The target is a DUF2383 domain-containing protein from Hymenobacter roseosalivarius.

Target sequence: MHCQPFPRAAVCYTGLTRPPLSDSFPLLLNAMATENNDGTASLQELLLFVNDRIEGYKKAVEESKDHEMQGYYKQLVSQSQQFANELNAYLRKQGEDPETGTTLKGKLYRGWTDAKALLTATDEKAILSSNVYGEEWALKAYQDALDDHHLPASIRPAVERQFHISEKTYKKLKKLEHST

Starting nanobody, numbered sequentially along the chain: QVQLVESGGGSVQAGGSLRLSCAASGTDADTTIFGWFRQAPGKEREGVAALAPALGSTYYADSVKGRFTVSLDNAKNTVYLQMNSLKPEDTALYYCAAHDVLRGDKSGRGGFDYWGQGTQVTVSA

Predicted starting complex, target first:
Amino acid sequence: MHCQPFPRAAVCYTGLTRPPLSDSFPLLLNAMATENNDGTASLQELLLFVNDRIEGYKKAVEESKDHEMQGYYKQLVSQSQQFANELNAYLRKQGEDPETGTTLKGKLYRGWTDAKALLTATDEKAILSSNVYGEEWALKAYQDALDDHHLPASIRPAVERQFHISEKTYKKLKKLEHST
Amino acid sequence: QVQLVESGGGSVQAGGSLRLSCAASGTDADTTIFGWFRQAPGKEREGVAALAPALGSTYYADSVKGRFTVSLDNAKNTVYLQMNSLKPEDTALYYCAAHDVLRGDKSGRGGFDYWGQGTQVTVSA
Repeated sequence: MHCQPFPRAAVCYTGLTRPPLSDSFPLLLNAMATENNDGTASLQELLLFVNDRIEGYKKAVEESKDHEMQGYYKQLVSQSQQFANELNAYLRKQGEDPETGTTLKGKLYRGWTDAKALLTATDEKAILSSNVYGEEWALKAYQDALDDHHLPASIRPAVERQFHISEKTYKKLKKLEHST
Repeated sequence: QVQLVESGGGSVQAGGSLRLSCAASGTDADTTIFGWFRQAPGKEREGVAALAPALGSTYYADSVKGRFTVSLDNAKNTVYLQMNSLKPEDTALYYCAAHDVLRGDKSGRGGFDYWGQGTQVTVSA
């Protein structure tokens, strides 16, 4: 209930929780859980949104017909993959499996924009708007992780750096969206 | 197993209305995107309308916008296409289709993987 929409400065979620899929996953993980999962749970949650970024920019590369923008989207795929690799390297050091999944919301949104493209042509502004939307959710996920007192101190500087880079990416995408 | 069965097709005069039904089984509205497509003789299949129930979103081809309405009765797991102000160029075999965003890879992307057999709509001048 305390969720604020972007911009990031106004955001203060009550936590990193998403509604659980409790009807679909009753206690699947409790037998494997450790007492220290709260900190890695925050990273695993953030990784779902970072992986959404990877998938979103891959989609943008495929759809774009503007060679310069295509190049930029490829850089963002690489940037997002580096973010995911850094966080998953930390999870490996903690004895956890890497998180390679994406959010249900992200899957729905990407599938939906594909479905709409079958009814009308996608243009570069639509591609930019989709990725601006994705960046907004990623920024919220970074802020939620940073606001979680369970986030391990040793990974916090990396999460902060990725957050600031993502803020710059968001601003650049917004400018490009306006001029398209 | 996903099955889609269309009904409600028929012949009408221009300006008339029809409502197509797509009885969907094996689908979960929270993860499924539905579409209506049509194919006239000698033409490529084209998208008509799409519905993402979990997103509360609908979308229409320009050729039918304002005349057609897509909806879901979640209790009956049935997708409808209400077609008003029909024109002879709306004559086609109409298909219901579905895409489950959890099927396949982590992107949620993919074409409509499930299709009905179609129902014929004929609009006479």

All structures and binding outcomes here are computed, and none has been measured.

If we introduce Y59W+G110D, should we expect the binder to improve? No, expect a large decline. In the binder's CDR2, Trp59 meets the same target residues as Tyr59: Trp112, Lys116, Leu119 and Thr120. In CDR3, Asp110 only grazes the target's Asp114, as glycine does, while the binder's Lys106 loses its hold on Glu55 and its hydrogen bond to Thr102. Extra bulk or neighbouring negative charges could be responsible, but this mutant cannot separate them. The starting design remains the current lead.

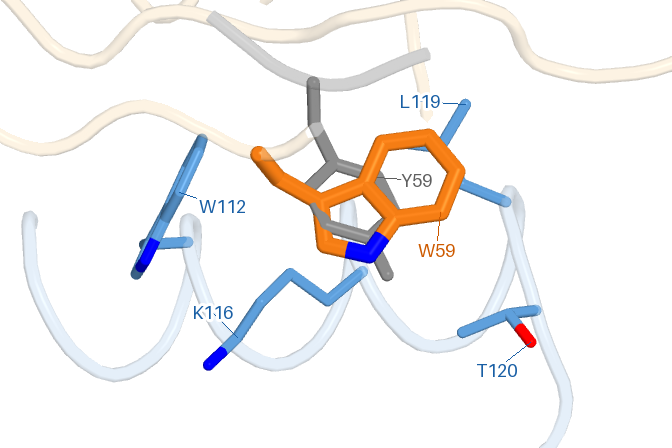
Y59W beside the target's Trp112, Lys116, Leu119 and Thr120, with the old side chain gray, the new one orange and target residues blue. These views use one predicted model apiece and draw its polar contacts as dashes; the discussion ignores those that don't recur across predictions.

Does V101A improve recognition of the target? No, predicted recognition worsens. Ala101 in CDR3 still touches the target's Lys107 and Leu108, but the binder's Ala54 and Leu102 lose their contacts there. Valine's branched side chain probably supports the packing around it, so it stays.

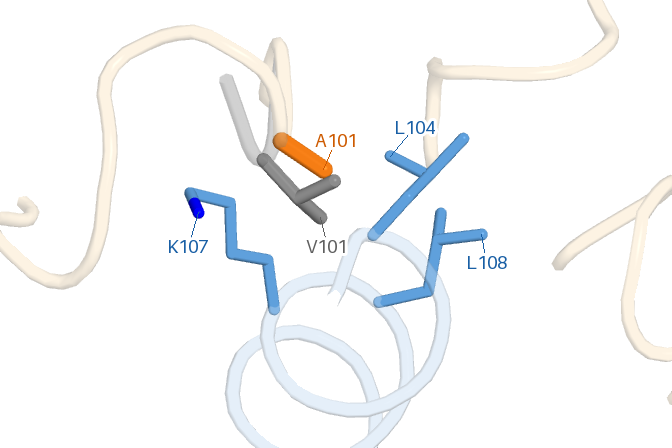
V101A with the target's Leu104, Lys107 and Leu108.

How should we rate S57F+T58F as a change to binding? Neutral, most likely. In CDR2, Phe57 keeps serine's contact with the target's Trp112 and adds Tyr109. Phe58 trades threonine's faint touch on Trp112 for the target's Phe6, and the binder's Lys106 gains a salt bridge to Glu55. These additions bring no clear predicted benefit, and neither replacement is kept.

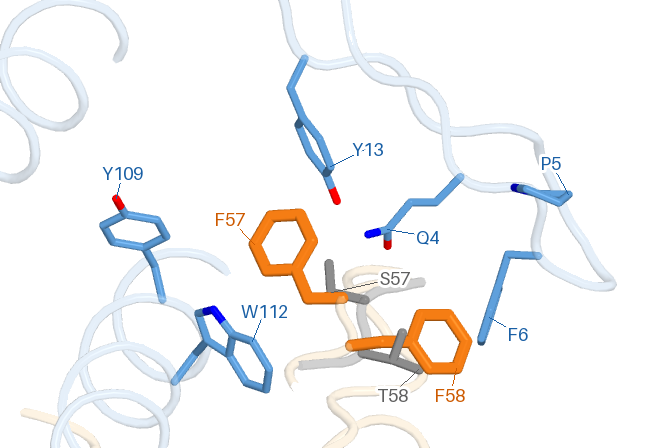
S57F+T58F with target residues including Phe6, Tyr109 and Trp112.

With Y59T+S107T, is binding tightened or loosened? Tightened, by the look of the prediction. The binder's Thr59 retains the target's Trp112, Lys116 and Leu119, giving up Thr120. In CDR3, Thr107 preserves serine's contact with Glu55 and its backbone hydrogen bond to the target's Arg110, while the binder's Lys106 now forms a salt bridge with Glu55. A compact residue may fit better at 59, or a branched one at 107 may steady the loop. Neither can take the credit alone, and both enter the current lead.

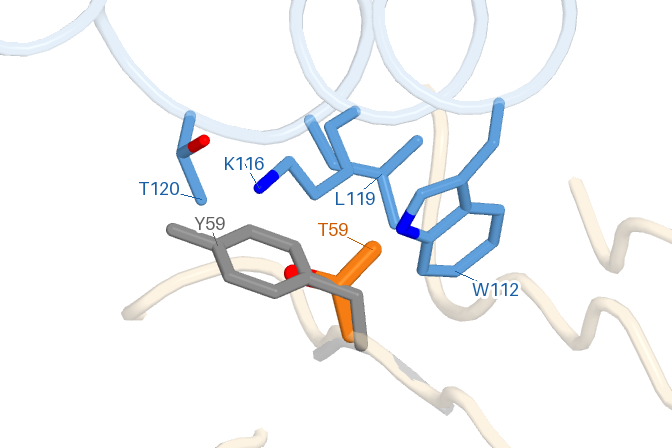
Y59T with the target's Trp112, Lys116, Leu119 and Thr120.

Is binding diminished in the S57M+T59W mutant? Yes, it is predicted to be greatly diminished. Ser57 and Thr59 both rest against the target's Trp112 in the current lead, but the mutant has no reliable placement from which to read new contacts. Both mutants carrying Trp59 fare badly, which suggests it is too bulky, although each includes another replacement. The current lead stands.

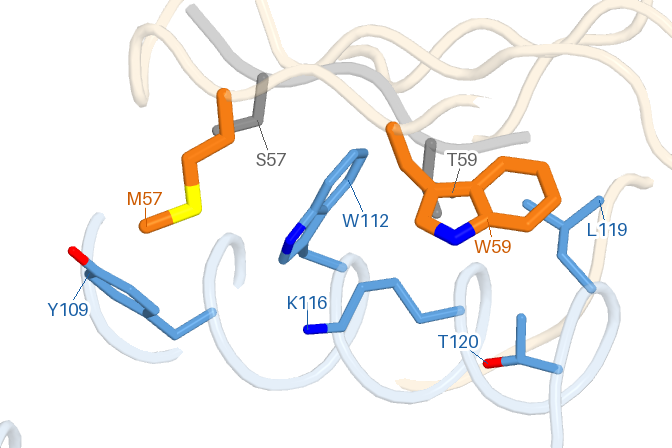
S57M+T59W with the target's Tyr109, Trp112, Lys116, Leu119 and Thr120.

If we introduce G110D by itself, should we expect an improvement? No, expect a decline. The binder's residue 110 still only brushes the target's Asp114, but the binder shifts, and its Lys106 lets go of Glu55 and Thr102. Aspartate may be repelled by Asp114, or the loop may need glycine's backbone freedom. Gly110 stays.

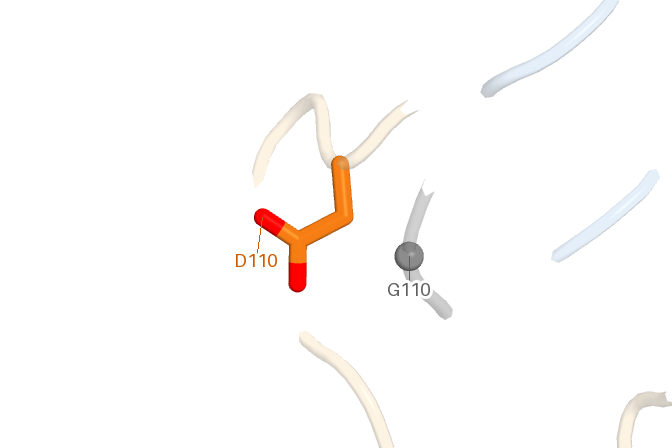
G110D, with no target residue near enough to be drawn.

Does F112P give better recognition? No, recognition is modelled as worse. The binder's Phe112 in CDR3 lies against the target's Ala115 and Leu118, whereas proline scarcely reaches Leu118. The binder's Lys106 again loses Glu55 and Thr102. Proline probably both uncovers this hydrophobic patch and constrains the loop, and it is discarded.

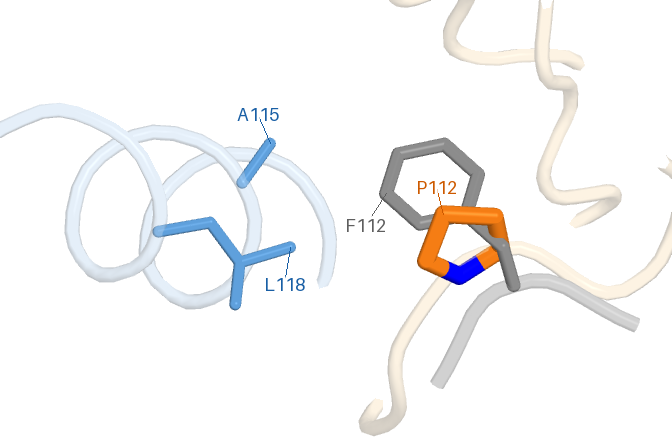
F112P with the target's Ala115 and Leu118.

How does G110P rate as a modification? Very harmful, most likely. Proline makes firmer contact with the target's Asp114 than glycine does, yet the binder moves and its Lys106 comes away from Glu55 and Thr102. Proline is uncharged, so repulsion cannot be the whole story at position 110. A need for flexibility fits both replacements, and glycine is retained.

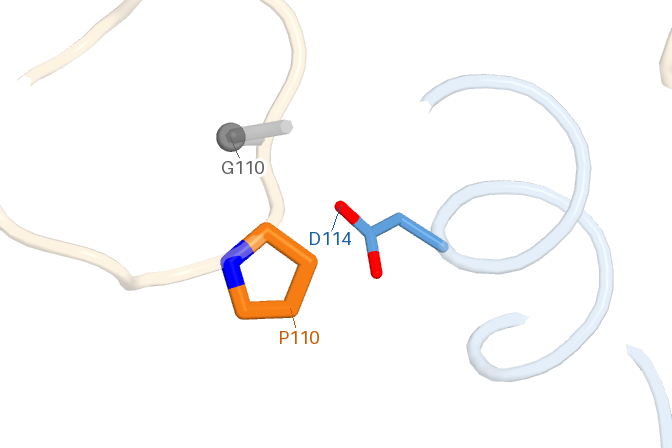
G110P beside the target's Asp114.

Does K106M tighten or loosen binding? It loosens it greatly, according to the prediction. Lys106 in CDR3 pairs with the target's Glu55, lies against Thr102 and hydrogen-bonds to it through the backbone. Methionine has similar length but no charge, and ends up on the target's Asp114 and Ala115 as the binder shifts. The binder's Thr107 also loses its hydrogen bond to Arg110. The positive charge seems to anchor the loop, so lysine stays.

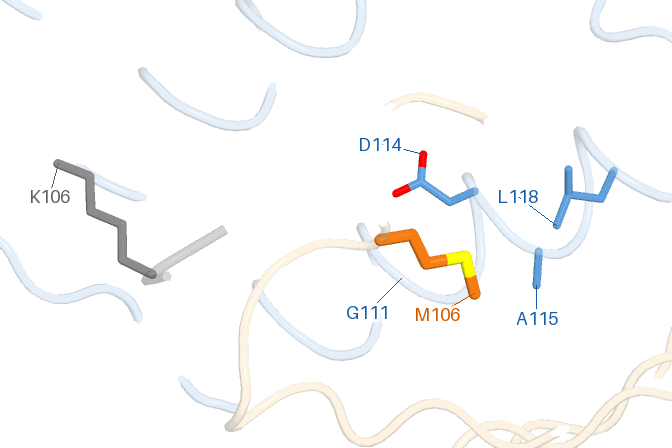
K106M with the target's Gly111, Asp114, Ala115 and Leu118.

Is binding diminished in the G110F mutant? Yes, the computed binding is weaker. Where glycine skims the target's Asp114, phenylalanine reaches Leu118. The binder is displaced, and its Lys106 swaps Glu55 for Asp114. Acidic, rigid and aromatic replacements all move the binder, suggesting that glycine's small size or flexibility is what counts. The current lead is unchanged.

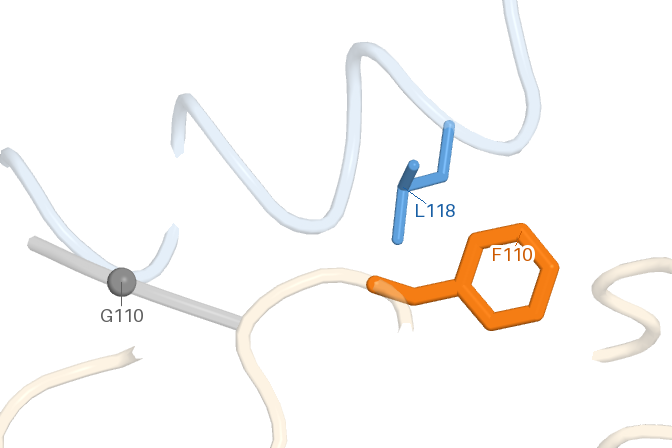
G110F beside the target's Leu118.

Should we expect S57Q+H99F to improve the binder? No, expect a decline. Gln57 keeps serine's contact with the target's Trp112 and adds a hydrogen bond to it. In CDR3, Phe99 settles against the target's Gly111, which histidine hardly touches. Meanwhile, the binder's Lys106 loses packing with Thr102, and its Arg109 with Arg110. Those losses may outweigh the gains, but neither replacement can be singled out, and both are dropped.

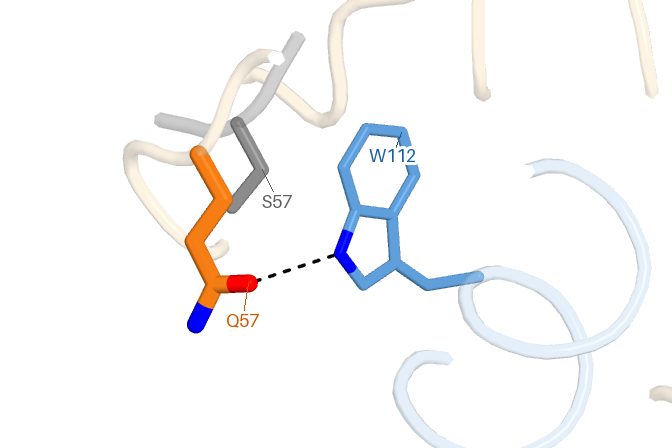
S57Q beside the target's Trp112.

Does R109L improve recognition? No, predicted recognition worsens. Arg109 in CDR3 forms salt bridges with the target's Glu62 and Asp114 and lies against Lys59 and Arg110, despite their like charge. Leucine cannot pair with those acids and goes to the target's Leu118 instead. The binder shifts, and its Lys106 loses Glu55 and Thr102. Hydrophobic contact appears a poor substitute for the salt bridges, so arginine stays.

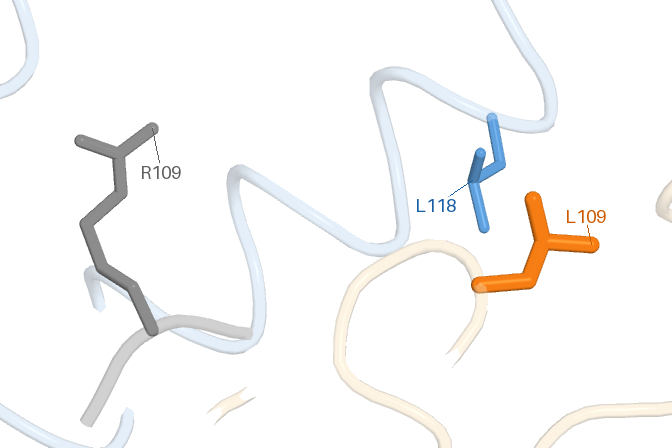
R109L beside the target's Leu118.

How should we rate L102R? Very harmful, most likely. Leu102 in CDR3 nestles against the target's Leu104 and Lys107. Arginine barely reaches Leu104 and loses Lys107, and the binder's Lys106 loses its salt bridge. This spot probably prefers a nonpolar side chain to a positive charge near the target's lysine. Leucine is kept.

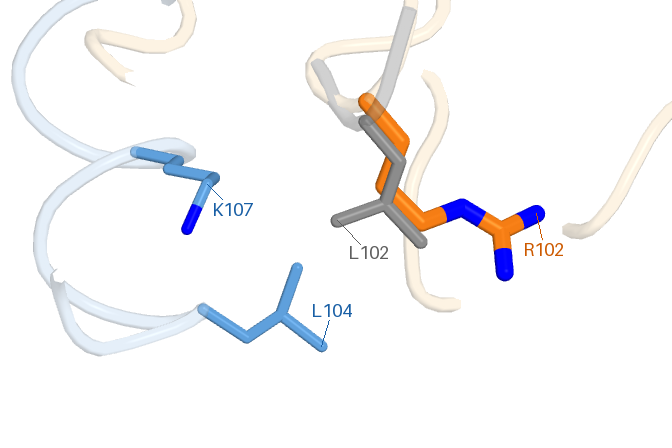
L102R with the target's Leu104 and Lys107.

With A50V, is binding tightened or loosened? Tightened, going by the model. Ala50 in CDR2 touches only the target's Trp112, while valine also reaches Ala115 and Leu119, with no contacts lost elsewhere. Its extra methyl groups probably fill a small hydrophobic gap. Val50 joins Thr59 and Thr107 in the current lead.

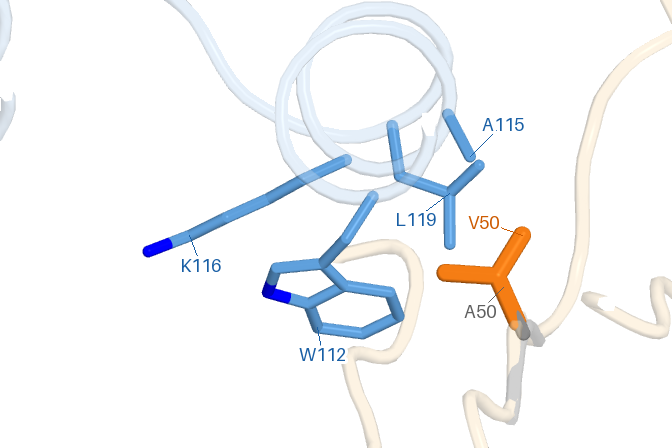
A50V with the target's Trp112, Ala115, Lys116 and Leu119.

Is binding diminished in the R109N mutant? Yes, a decrease is predicted. Asparagine gives up arginine's salt bridges to the target's Glu62 and Asp114 and merely grazes Leu118. The binder's Lys106 also loses Glu55 and Thr102. Polarity alone seems insufficient without arginine's reach and charge, so the current lead holds.

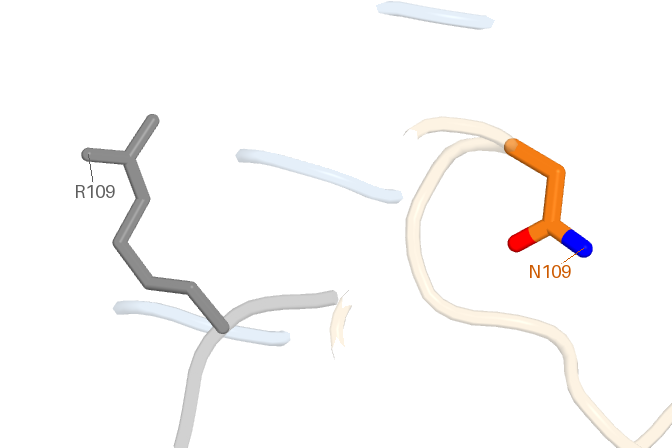
R109N, with no target residue close enough to be shown.

If we introduce R109L with Val50 in place, should we expect an improvement? No, expect a decline. Leucine again forfeits the target's Glu62 and Asp114, this time hardly touching Leu118, and the binder's Lys106 detaches as before. Better packing in CDR2 apparently does not remove the need for Arg109, which is retained.

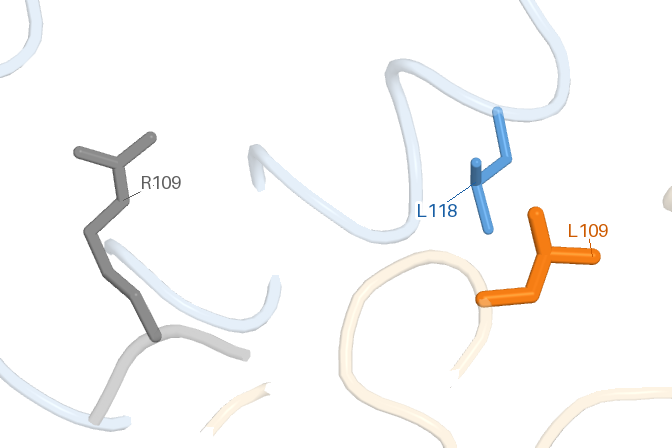
R109L in the Val50 binder, beside the target's Leu118.

Does G108Y improve recognition? No, recognition is expected to worsen. Gly108 in CDR3 lightly touches the target's Lys107 and Gly111, while tyrosine finds no stable contact. The binder's Lys106 once more loses Glu55 and Thr102. The ring probably disturbs the loop's shape, and glycine stays.

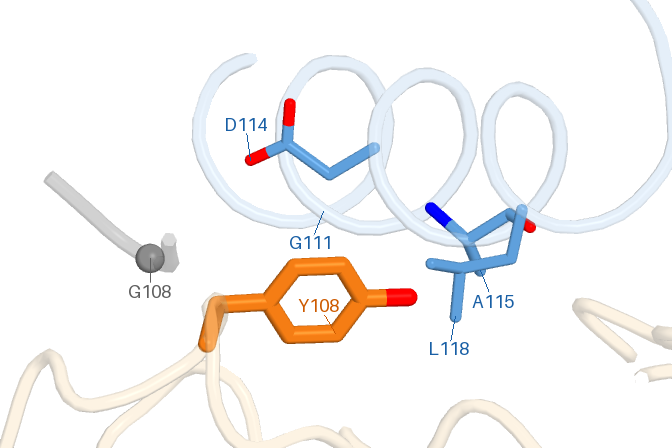
G108Y with the target's Gly111, Asp114, Ala115 and Leu118.

The best design overall carries A50V+Y59T+S107T. It is predicted to bind far better than the starting nanobody, with a confidently modelled interface.

Final sequence: QVQLVESGGGSVQAGGSLRLSCAASGTDADTTIFGWFRQAPGKEREGVAVLAPALGSTTYADSVKGRFTVSLDNAKNTVYLQMNSLKPEDTALYYCAAHDVLRGDKTGRGGFDYWGQGTQVTVSA

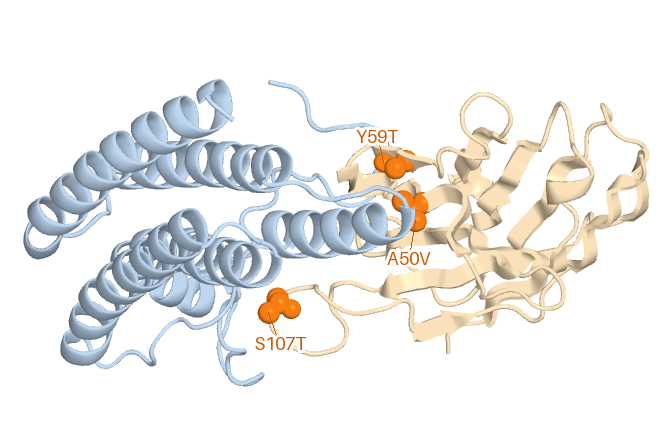
The final complex, with the target pale blue, the binder pale orange and side chains that differ from the start as orange spheres.

The predictions favor a binder that covers the target's largely hydrophobic helical surface while pairing with the acids beside it. Around the target's Trp112, Ala115 and Leu119, they favor compact side chains: valine at binder position 50 and threonine at 59, the latter tested only together with Thr107. The binder's Ile33, Ala52, Leu55 and Ser57 also surround Trp112. Nonpolar Val101 and Leu102 suit the target's Leu104, Lys107 and Leu108, and aromatic Phe112 suits Ala115 and Leu118.

For the acids, the predictions favor long, positive side chains on the binder: Lys106 for Glu55, and Arg109 for Glu62 and Asp114. Glycines at binder positions 108 and 110 seem to let CDR3 present those charges. The changes to avoid are removing either charge, replacing either glycine, shrinking Val101, or putting arginine at 102, proline at 112 or, less certainly, tryptophan at 59. A new contact is no guarantee of a predicted gain, especially when it displaces the ones already there.